# Sequence changes in a minibinder against a Gulosibacter YraN family protein

The target was a YraN family protein from Gulosibacter.

Target sequence: MARHITLGRDGEELAARYLSETGFEIVDRNWRCSDGEVDIVARGRGHLVFFEVKTRSSIGSGHPLDAITPTKVRRMMRVAHRWLDEHPGPFMPMRLDVVSIVMPRFASSTLLHIEGVGE

Starting binder sequence: RIHITMVWDGGGASPQEKVRTIVELMEQFMAEGLDDIAEGFEDYLEQAIADAEDQLRNHPGDLTEAEKRATRAAIRRARATLREVRRRAAAR

Here is the predicted structure of the unmutated complex.
């Protein structure tokens, strides 16, 4: 029942824990607008960072590139601007990152944090 | 420059598994024309190769003969991948 969503949700929780433990302050999660969604918004490293989190069960079952295509990056940028419009605050440089997680059933998980996608 | 952080959770990945995973990622990124991202893995791959070579040299009793063969094959593929990433970078 709830198990069909564990992989994606477990991956986002792992990403959130990684980000918190490495000095990011998470300020929003799973935010949606008409242009799409962003999985995590956090402050850290001098930036306001918008994260796409991808979870898969093996390297061969998905593409690390799904989150880094020019089309996807442009969508991430539009969603990030919509978030900023709805969450006024002091200026902070924005950045787009990807967290990619492979969670095999019977092997070690691997987390990959790619900073500054999209230019 | 693109900064990449790679973390292995669970602690159970063998040096061979690490080599294979990094090679597959680098090859996928190169196939999509994302060479700057693939280049970000070079140091991780060199360390994984070094760990795999150390295992073969200094702890061979921890591996079956099949595992030794797979590890040597993974190292060969990884060195070819490093050469290709560097060749593509030099051509730019």
């Amino acid at each position: 029942m709830a198990r069909h969503i564990t992989l994606g949700r477990d991956g986002e929780e792992l990403a959130a824990r990684y980000l918190s433990e490495t000095g990011f302050e998470i300020v929003d999660r799973n935010w949606r607008c008409s242009d799409g969604e962003v999985d995590i918004v956090a402050r850290g490293r001098g930036h306001l960072v918008f994260f796409e989190v991808k979870t898969r069960s093996s390297i061969g079952s998905g593409h690390p590139l799904d989150a880094i295509t020019p089309t996807k990056v442009r969508r991430m940028m539009r969603v990030a601007h919509r978030w900023l419009d709805e969450h006024p605050g002091p200026f902070m440089p924005m950045r787009l990152d990807v967290v990619s997680i492979v969670m095999p059933r019977f092997a070690s998980s691997t987390l990959l944090h790619i900073e500054g996608v999209g230019e | 420059r693109i900064h990449i952080t790679m973390v292995w959770d669970g602690g159970g990945a063998s040096p061979q598994e690490k080599v294979r995973t990094i090679v597959e990622l680098m090859e996928q990124f190169m196939a999509e024309g994302l060479d700057d991202i693939a280049e970000g893995f070079e140091d991780y791959l060199e360390q994984a190769i070094a760990d795999a070579e150390d295992q073969l040299r200094n702890h061979p009793g921890d591996l079956t003969e099949a595992e030794k063969r797979a590890t040597r094959a993974a190292i060969r593929r990884a060195r070819a991948t490093l050469r290709e990433v560097r060749r593509r970078a030099a051509a730019r």

All structures and outcomes reported here were predicted by computation, and none was measured.

Round 1. Ile2Lys + Thr5Leu + Glu24Leu was applied to the starting binder, the initial parent sequence. Ile2 had grazed target Ile114 and Glu115, strand residue Thr5 had made a backbone hydrogen bond with target His113, and helical Glu24 had brushed target Ile59. The predicted effect on binding was neutral, and the parent sequence was kept. Lys2 hydrogen-bonded to the target backbone at Gly116 and Glu119, while Leu5 and Leu24 rested against target His113 and Ile59, respectively. Lost packing between binder Val7 and target Leu111 may have offset these gains.

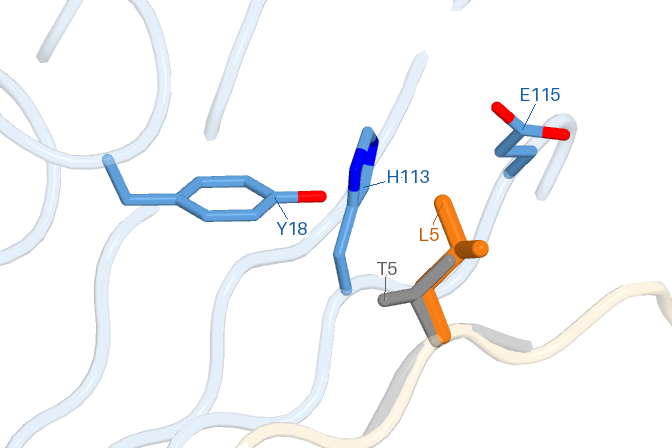
Thr5Leu beside target Tyr18, His113 and Glu115, with the old side chain in gray, the new one in orange and target residues in blue. These views use one predicted model apiece and draw its polar contacts as dashes; the text goes by what most predictions agree on, which may be fewer bonds.

Round 2. Met6Ser replaced a binder strand residue that lay against target Thr110 and Leu112. The change was predicted to make the binder less potent than the parent sequence and was dropped. The variant could not be placed reliably on the target. Serine was probably too short and polar to cover the surface that methionine had occupied.

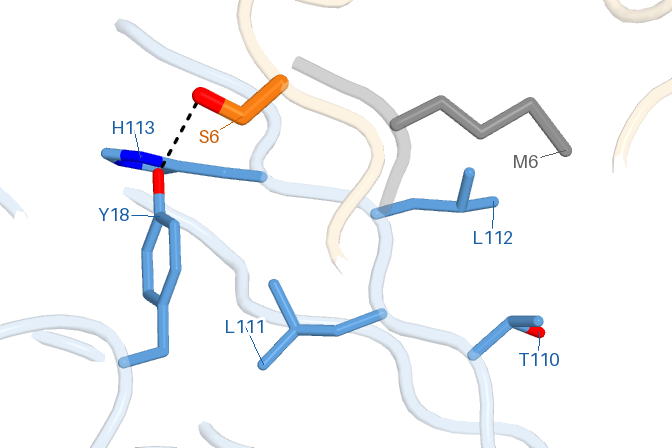
Met6Ser with target Tyr18 and Thr110 through His113.

Round 3. Thr21Ser + Glu24Phe + Phe29Val altered the binder's first helix, where Thr21 and, faintly, Glu24 had touched target Ile59, and Phe29 had covered target Pro64 and Leu65. The modelled binder was about as sticky as before, and the changes were not kept. Phe24 settled against target Ile59 and Gly60, but Ser21 had no stable partner and Val29 retained only target Leu65. Gains and losses may have cancelled.

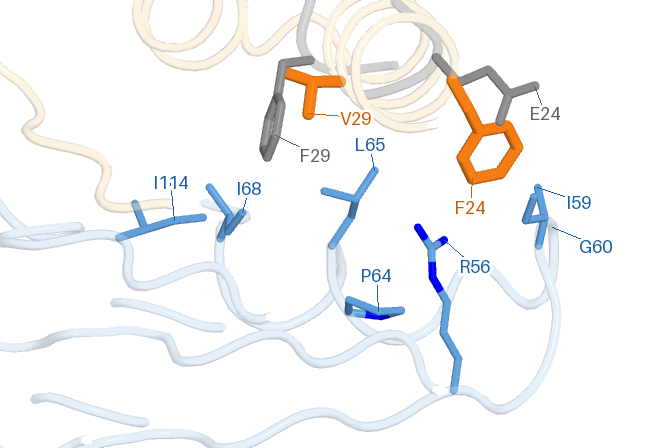
Phe29Val and Glu24Phe with target residues including Ile59, Gly60, Pro64 and Leu65.

Round 4. Ile4Val + Met6Asp + Asp9Gly changed the binder's strand and following loop. Ile4 had skimmed target His113, Met6 had covered target Thr110 and Leu112, and Asp9 had hydrogen-bonded through its backbone to target Ser108 and Ser109. Once the changes were introduced, the predicted interaction weakened greatly, and they were discarded. No dependable binding geometry emerged. A charge beside target Leu112 and a more flexible loop were both plausible causes.

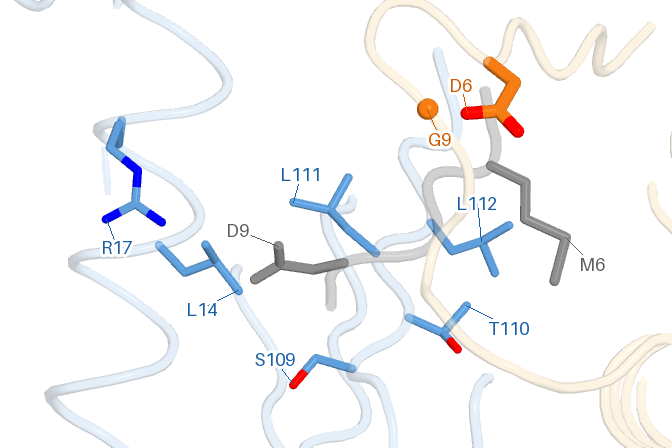
Asp9Gly and Met6Asp, overlaid on the parent sequence's pose, with target Leu14, Arg17 and Ser109 through Leu112.

Round 5. Met6Gln + Asp9Ser + Gly12Thr replaced the binder's methionine on target Thr110 and Leu112, its aspartate at target Ser108 and Ser109, and a loop glycine that grazed target Ser108. Owing to these changes, the modelled complex weakened sharply, and the parent sequence stood. The variant's placement was uncertain. Loss of the nonpolar methionine may have contributed, although it was not isolated here.

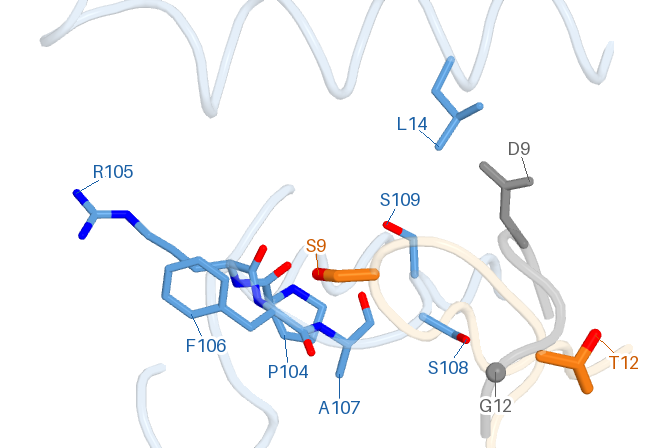
Asp9Ser and Gly12Thr, overlaid on the parent sequence's pose, with target Leu14 and Pro104 through Ser109.

Round 6. Thr5Tyr changed the binder strand residue whose backbone paired with target His113. The computed effect was unfavorable for binding, and threonine was retained. No reliable contacts were available to explain the result. Since leucine had been tolerated alongside other changes in round 1, the larger, rigid ring may have fitted poorly beside the paired strands.

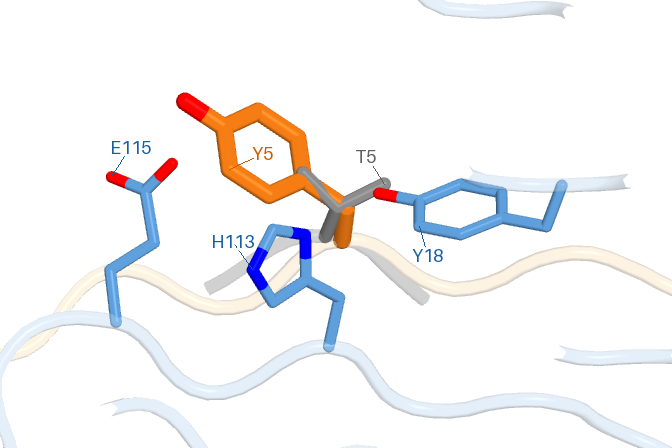
Thr5Tyr with target Tyr18, His113 and Glu115.

Round 7. Met6Glu exchanged the binder side chain lying across target Thr110 and Leu112 for an acidic one. The binder was predicted to be far less potent than the parent sequence, and the change was rejected. Its bound position could not be established. Glutamate is close to methionine in length, which suggested that this site needed nonpolar character and that burying a charge there was especially costly.

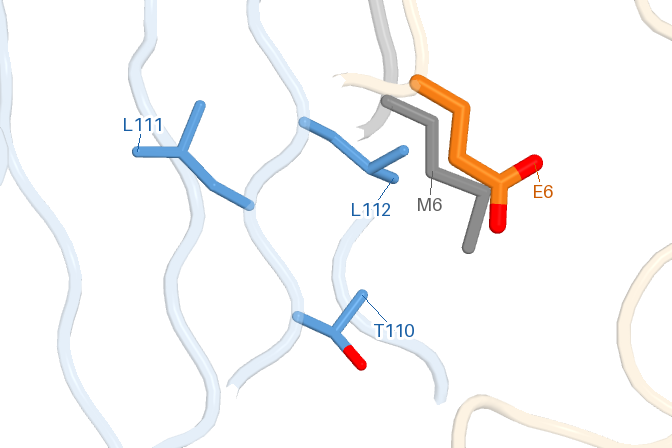
Met6Glu with target Thr110, Leu111 and Leu112.

Round 8. Asp9Leu changed the loop residue just beyond the binder's strand, which had touched target Ser109 and hydrogen-bonded through its backbone to target Ser108 and Ser109. In the model, the binder became far stickier toward the target, and this variant became the parent sequence. Leu9 kept the backbone pairing with target Ser109 and extended its packing to target Thr110 and Leu111. Binder Glu17 also gained hydrogen bonds to target Ser108. Leucine probably buried nonpolar surface without the cost of stripping water from a carboxylate.

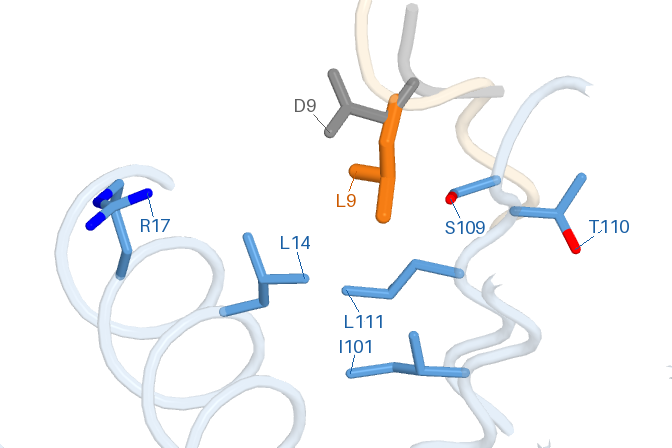
Asp9Leu with target Leu14, Arg17, Ile101 and Ser109 through Leu111.

Round 9. Leu9Gln + Glu17Ser replaced the binder's leucine on target Ser109 through Leu111 and its first-helix glutamate bonded to target Ser108. With both introduced, the predicted interaction became much weaker, and neither was kept. Gln9 touched target Leu14 and Ser109 but no longer rested on target Thr110 or Leu111, and Ser17 made no lasting contact. Either loss could have been responsible.

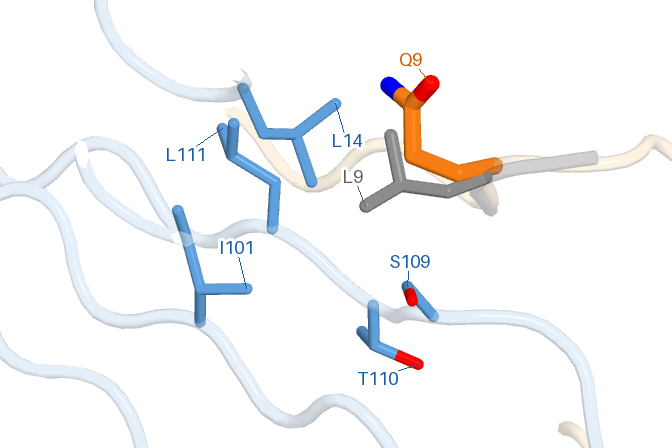
Leu9Gln with target Leu14, Ile101 and Ser109 through Leu111.

Round 10. Leu25Val shortened a side chain in the binder's first helix that contacted target Ile59 and Leu112. The computed complex weakened as a result, and leucine stayed. Val25 scarcely reached either partner, and binder Glu24 and Gln28 lost their packing against target Ile59. New contacts at target Leu65 and Ile68 apparently did not compensate. Bridging the target's loop and strand seemed to require leucine's reach.

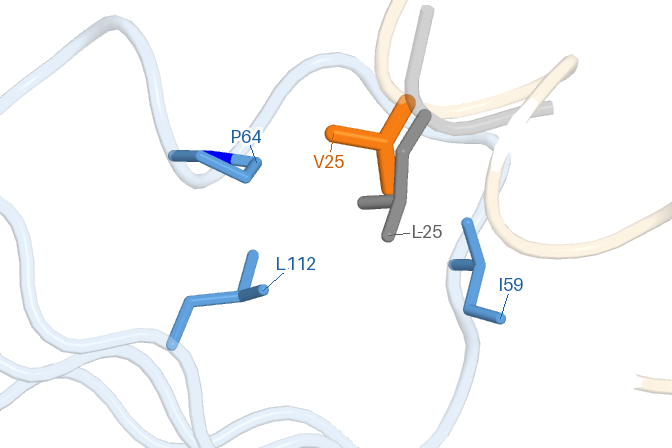
Leu25Val with target Ile59, Pro64 and Leu112.

Round 11. Ile4Lys + Glu17Ser + Leu34Lys changed binder residues that had, respectively, rested on target Ile114, hydrogen-bonded to target Ser108 and leaned on target Leu65. The predicted effect was strongly unfavorable for binding, and the variant was set aside. No trustworthy bound arrangement was obtained. Lysines facing nonpolar side chains and the removal of Glu17 could each have contributed.

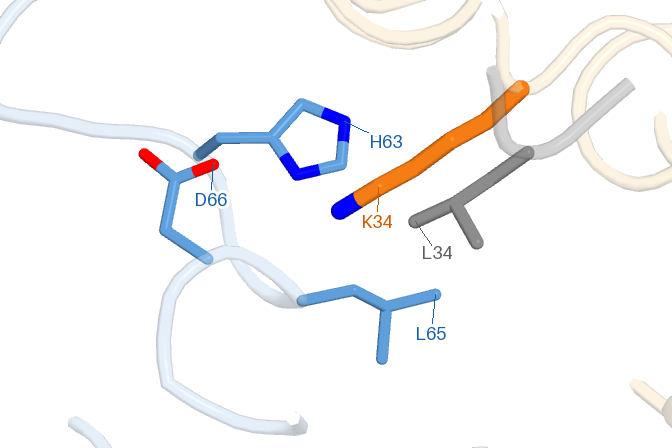
Leu34Lys with target His63, Leu65 and Asp66.

Round 12. Ile2Tyr + His3Asp altered the binder's N-terminal loop, where Ile2 had brushed target Ile114 and Glu115, and His3 had packed and paired backbones with target Glu115. The variant was predicted to be about as potent as the parent sequence and was not adopted. Tyr2 lay against target Ile114, Gly116 and Val117. Asp3 preserved the backbone bond but put a negative charge near target Glu115, so repulsion may have balanced the added packing.

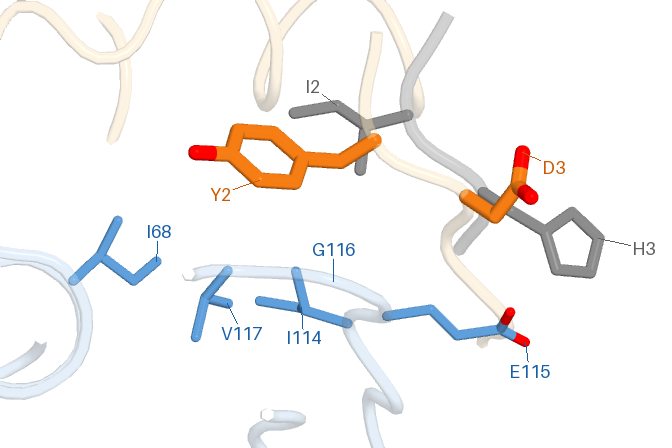
His3Asp and Ile2Tyr with target Ile68 and Ile114 through Val117.

Round 13. Ala13Leu + Leu34Lys + Ile37Thr replaced a binder loop alanine that grazed target Ser108, together with loop and second-helix residues resting on target Leu65. The modelled binder was far less sticky, and the changes were dropped. Leu13 made only glancing contacts, Lys34 and Thr37 had no steady partners, and binder Glu17 lost its bonds to target Ser108. Uncovering target Leu65 was a plausible cause, consistent with round 11, but neither round isolated it.

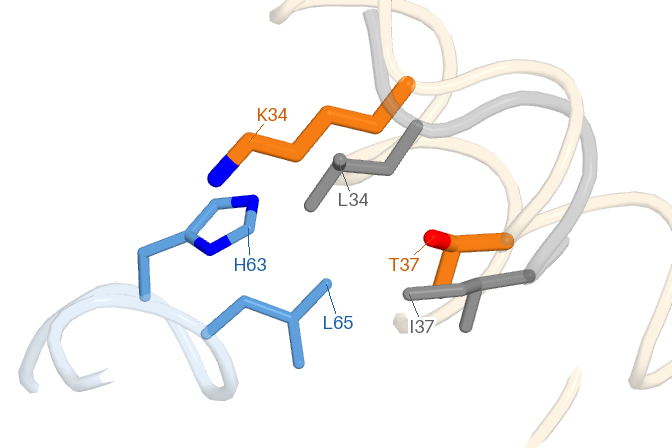
Leu34Lys and Ile37Thr with target His63 and Leu65.

Round 14. Ile2Lys alone replaced the binder loop residue that lightly touched target Ile114 and Glu115. Once it was introduced, the predicted interaction strengthened, and the change entered the parent sequence. Lys2 hydrogen-bonded to the backbone of target Gly116, while binder Val7, Leu34 and Ile37 gained packing against target Leu111, Ile68 and Ile114, respectively. A long hydrogen-bond donor probably suited the target's C-terminal tail. In round 1, the accompanying changes or the different parent sequence may have masked this benefit.

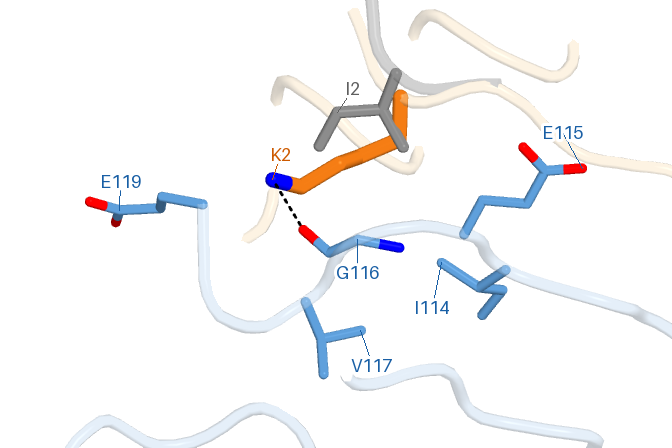
Ile2Lys with target Ile114 through Val117 and Glu119.

Round 15. Gly11Lys + Gln28Glu + Glu32Tyr changed a binder loop glycine with no stable partner and two first-helix residues. Gln28 had rested on target Ile59, and Glu32 had skimmed target His63, Pro64 and Leu65. Owing to these changes, the modelled complex strengthened, and all three were carried forward. Glu28 formed a salt bridge with target Arg56, bonded to the backbone of target Gly60 and contacted target Ile59 and Pro64. Tyr32 lay along target Gly62 through Pro64 and bonded to the backbone of target His63, whereas Lys11 only brushed target Ser108. The helix changes offered the likelier explanation, though none was tested alone.

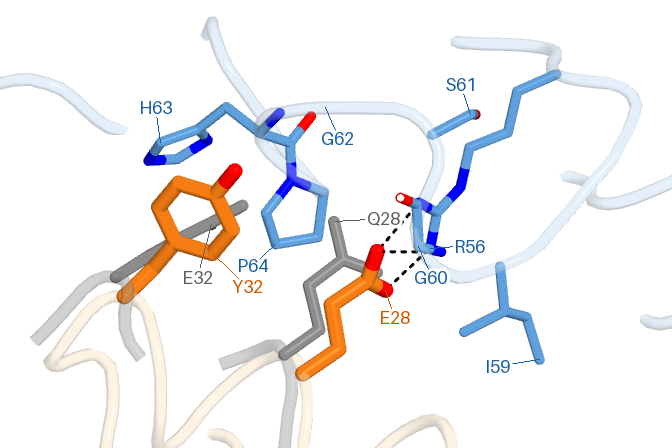
Gln28Glu and Glu32Tyr with target Arg56 and Ile59 through Pro64.

Round 16. Val7Thr + Lys11Gly + Phe41Leu spanned the binder's strand, loop and second helix. Val7 had contacted target Tyr18 and Leu111, Lys11 had grazed target Ser108, and Phe41 had rested on target Leu112. The computed effect on binding was neutral, and the parent sequence was unchanged. Thr7 kept only its backbone bond to target Leu111, Gly11 still grazed target Ser108, and Leu41 hardly reached target Leu112. Binder Ile4 and Phe29 gained contact with that leucine, perhaps compensating.

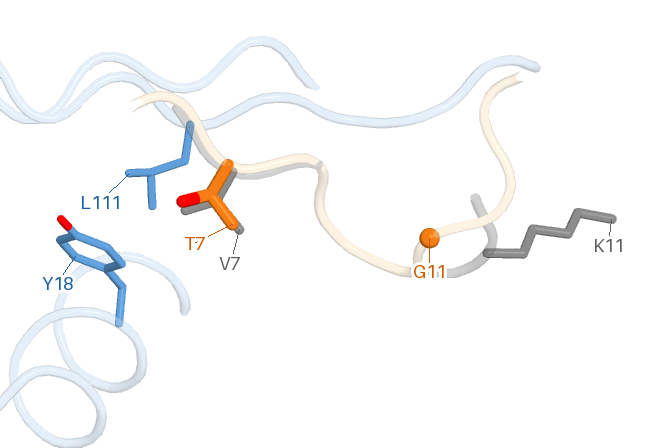
Val7Thr and Lys11Gly with target Tyr18 and Leu111.

Round 17. Ile4Val + Phe41Leu trimmed a binder strand residue that skimmed target His113 and Ile114 and a second-helix residue lying on target Leu112. The pair was predicted to make the binder more potent and joined the parent sequence. Val4 nestled against target Leu112 and Ile114, and binder Phe29 gained contact with target Leu112, which Leu41 touched only lightly. The smaller nonpolar side chains may have allowed closer repacking. Neither change had been tried alone, so their contributions remained unresolved.

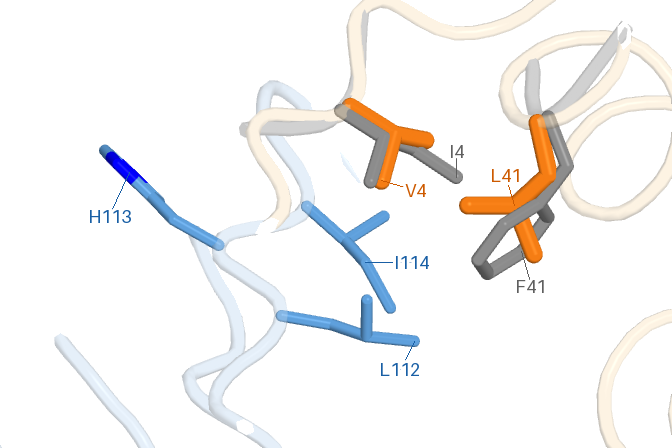
Ile4Val and Phe41Leu with target Leu112, His113 and Ile114.

Round 18. Leu9Tyr replaced the binder loop residue lying across target Ser109, Thr110 and Leu111. With tyrosine in place, the predicted interaction persisted at about the same strength, and leucine was retained. Tyr9 contacted target Leu14 and Leu111 and kept the backbone bond to target Ser109. Binder Glu17 lost its bonds to target Ser108, which the backbone of binder Lys11 now engaged. The site appeared to accept either an aliphatic or an aromatic side chain that reached target Leu111.

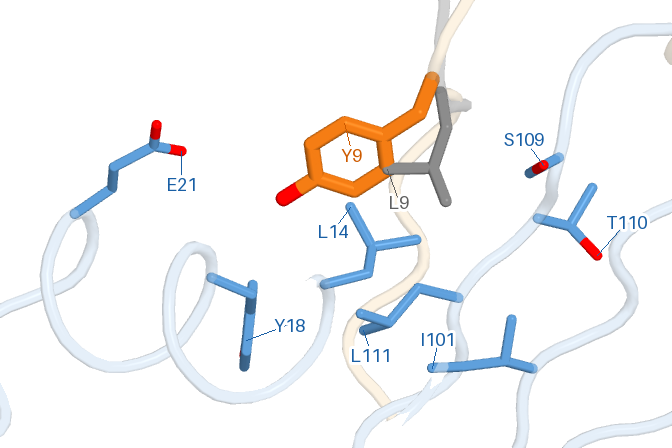
Leu9Tyr with target residues including Leu14, Tyr18, Ser109 and Leu111.

The best design overall came from round 17 and was predicted to bind far better than the starting binder. It carried Ile2Lys + Ile4Val + Asp9Leu + Gly11Lys + Gln28Glu + Glu32Tyr + Phe41Leu, and its interface was modelled with confidence.

Final binder sequence: RKHVTMVWLGKGASPQEKVRTIVELMEEFMAYGLDDIAEGLEDYLEQAIADAEDQLRNHPGDLTEAEKRATRAAIRRARATLREVRRRAAAR

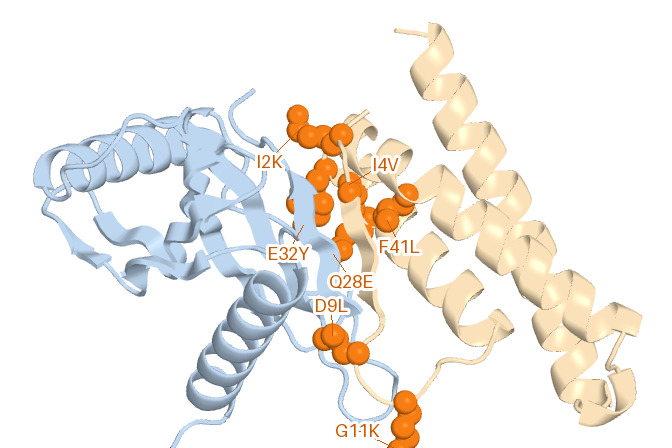
The whole final complex, with the target in pale blue, the binder in pale orange and side chains that differ from the start as orange spheres.

The predictions favored a binder that paired with the target's strand, with the backbones of binder residues 3, 5, 7 and 9 bonding to target Glu115, His113, Leu111 and Ser109, respectively. Along this stretch they favored nonpolar side chains, most clearly methionine at binder position 6, over target Thr110 and Leu112, and leucine at position 9, where tyrosine served about equally well. Lysine was preferred to isoleucine at binder position 2, although its hydrogen bond was not a steady feature of the final model. Binder Val4 and Leu41 were favored as a pair.

Against the target's loop from Ile59 to Ile68, the predictions favored leucine at binder position 25, long enough to span target Ile59 and Leu112. With support only from combined changes, they also favored binder Glu28 opposite target Arg56, binder Tyr32 along target His63 and Pro64, and nonpolar residues at binder positions 34 and 37. Binder Phe29 and Glu17 added contacts, though some of these could be lost in variants that fared about the same.

The predictions disfavored a small polar or acidic residue at binder position 6, aspartate at position 9, tyrosine at position 5 and the shorter valine at position 25. Combinations that placed lysine or threonine against target Leu65, or lysine against target Ile114, were also predicted to bind much more weakly.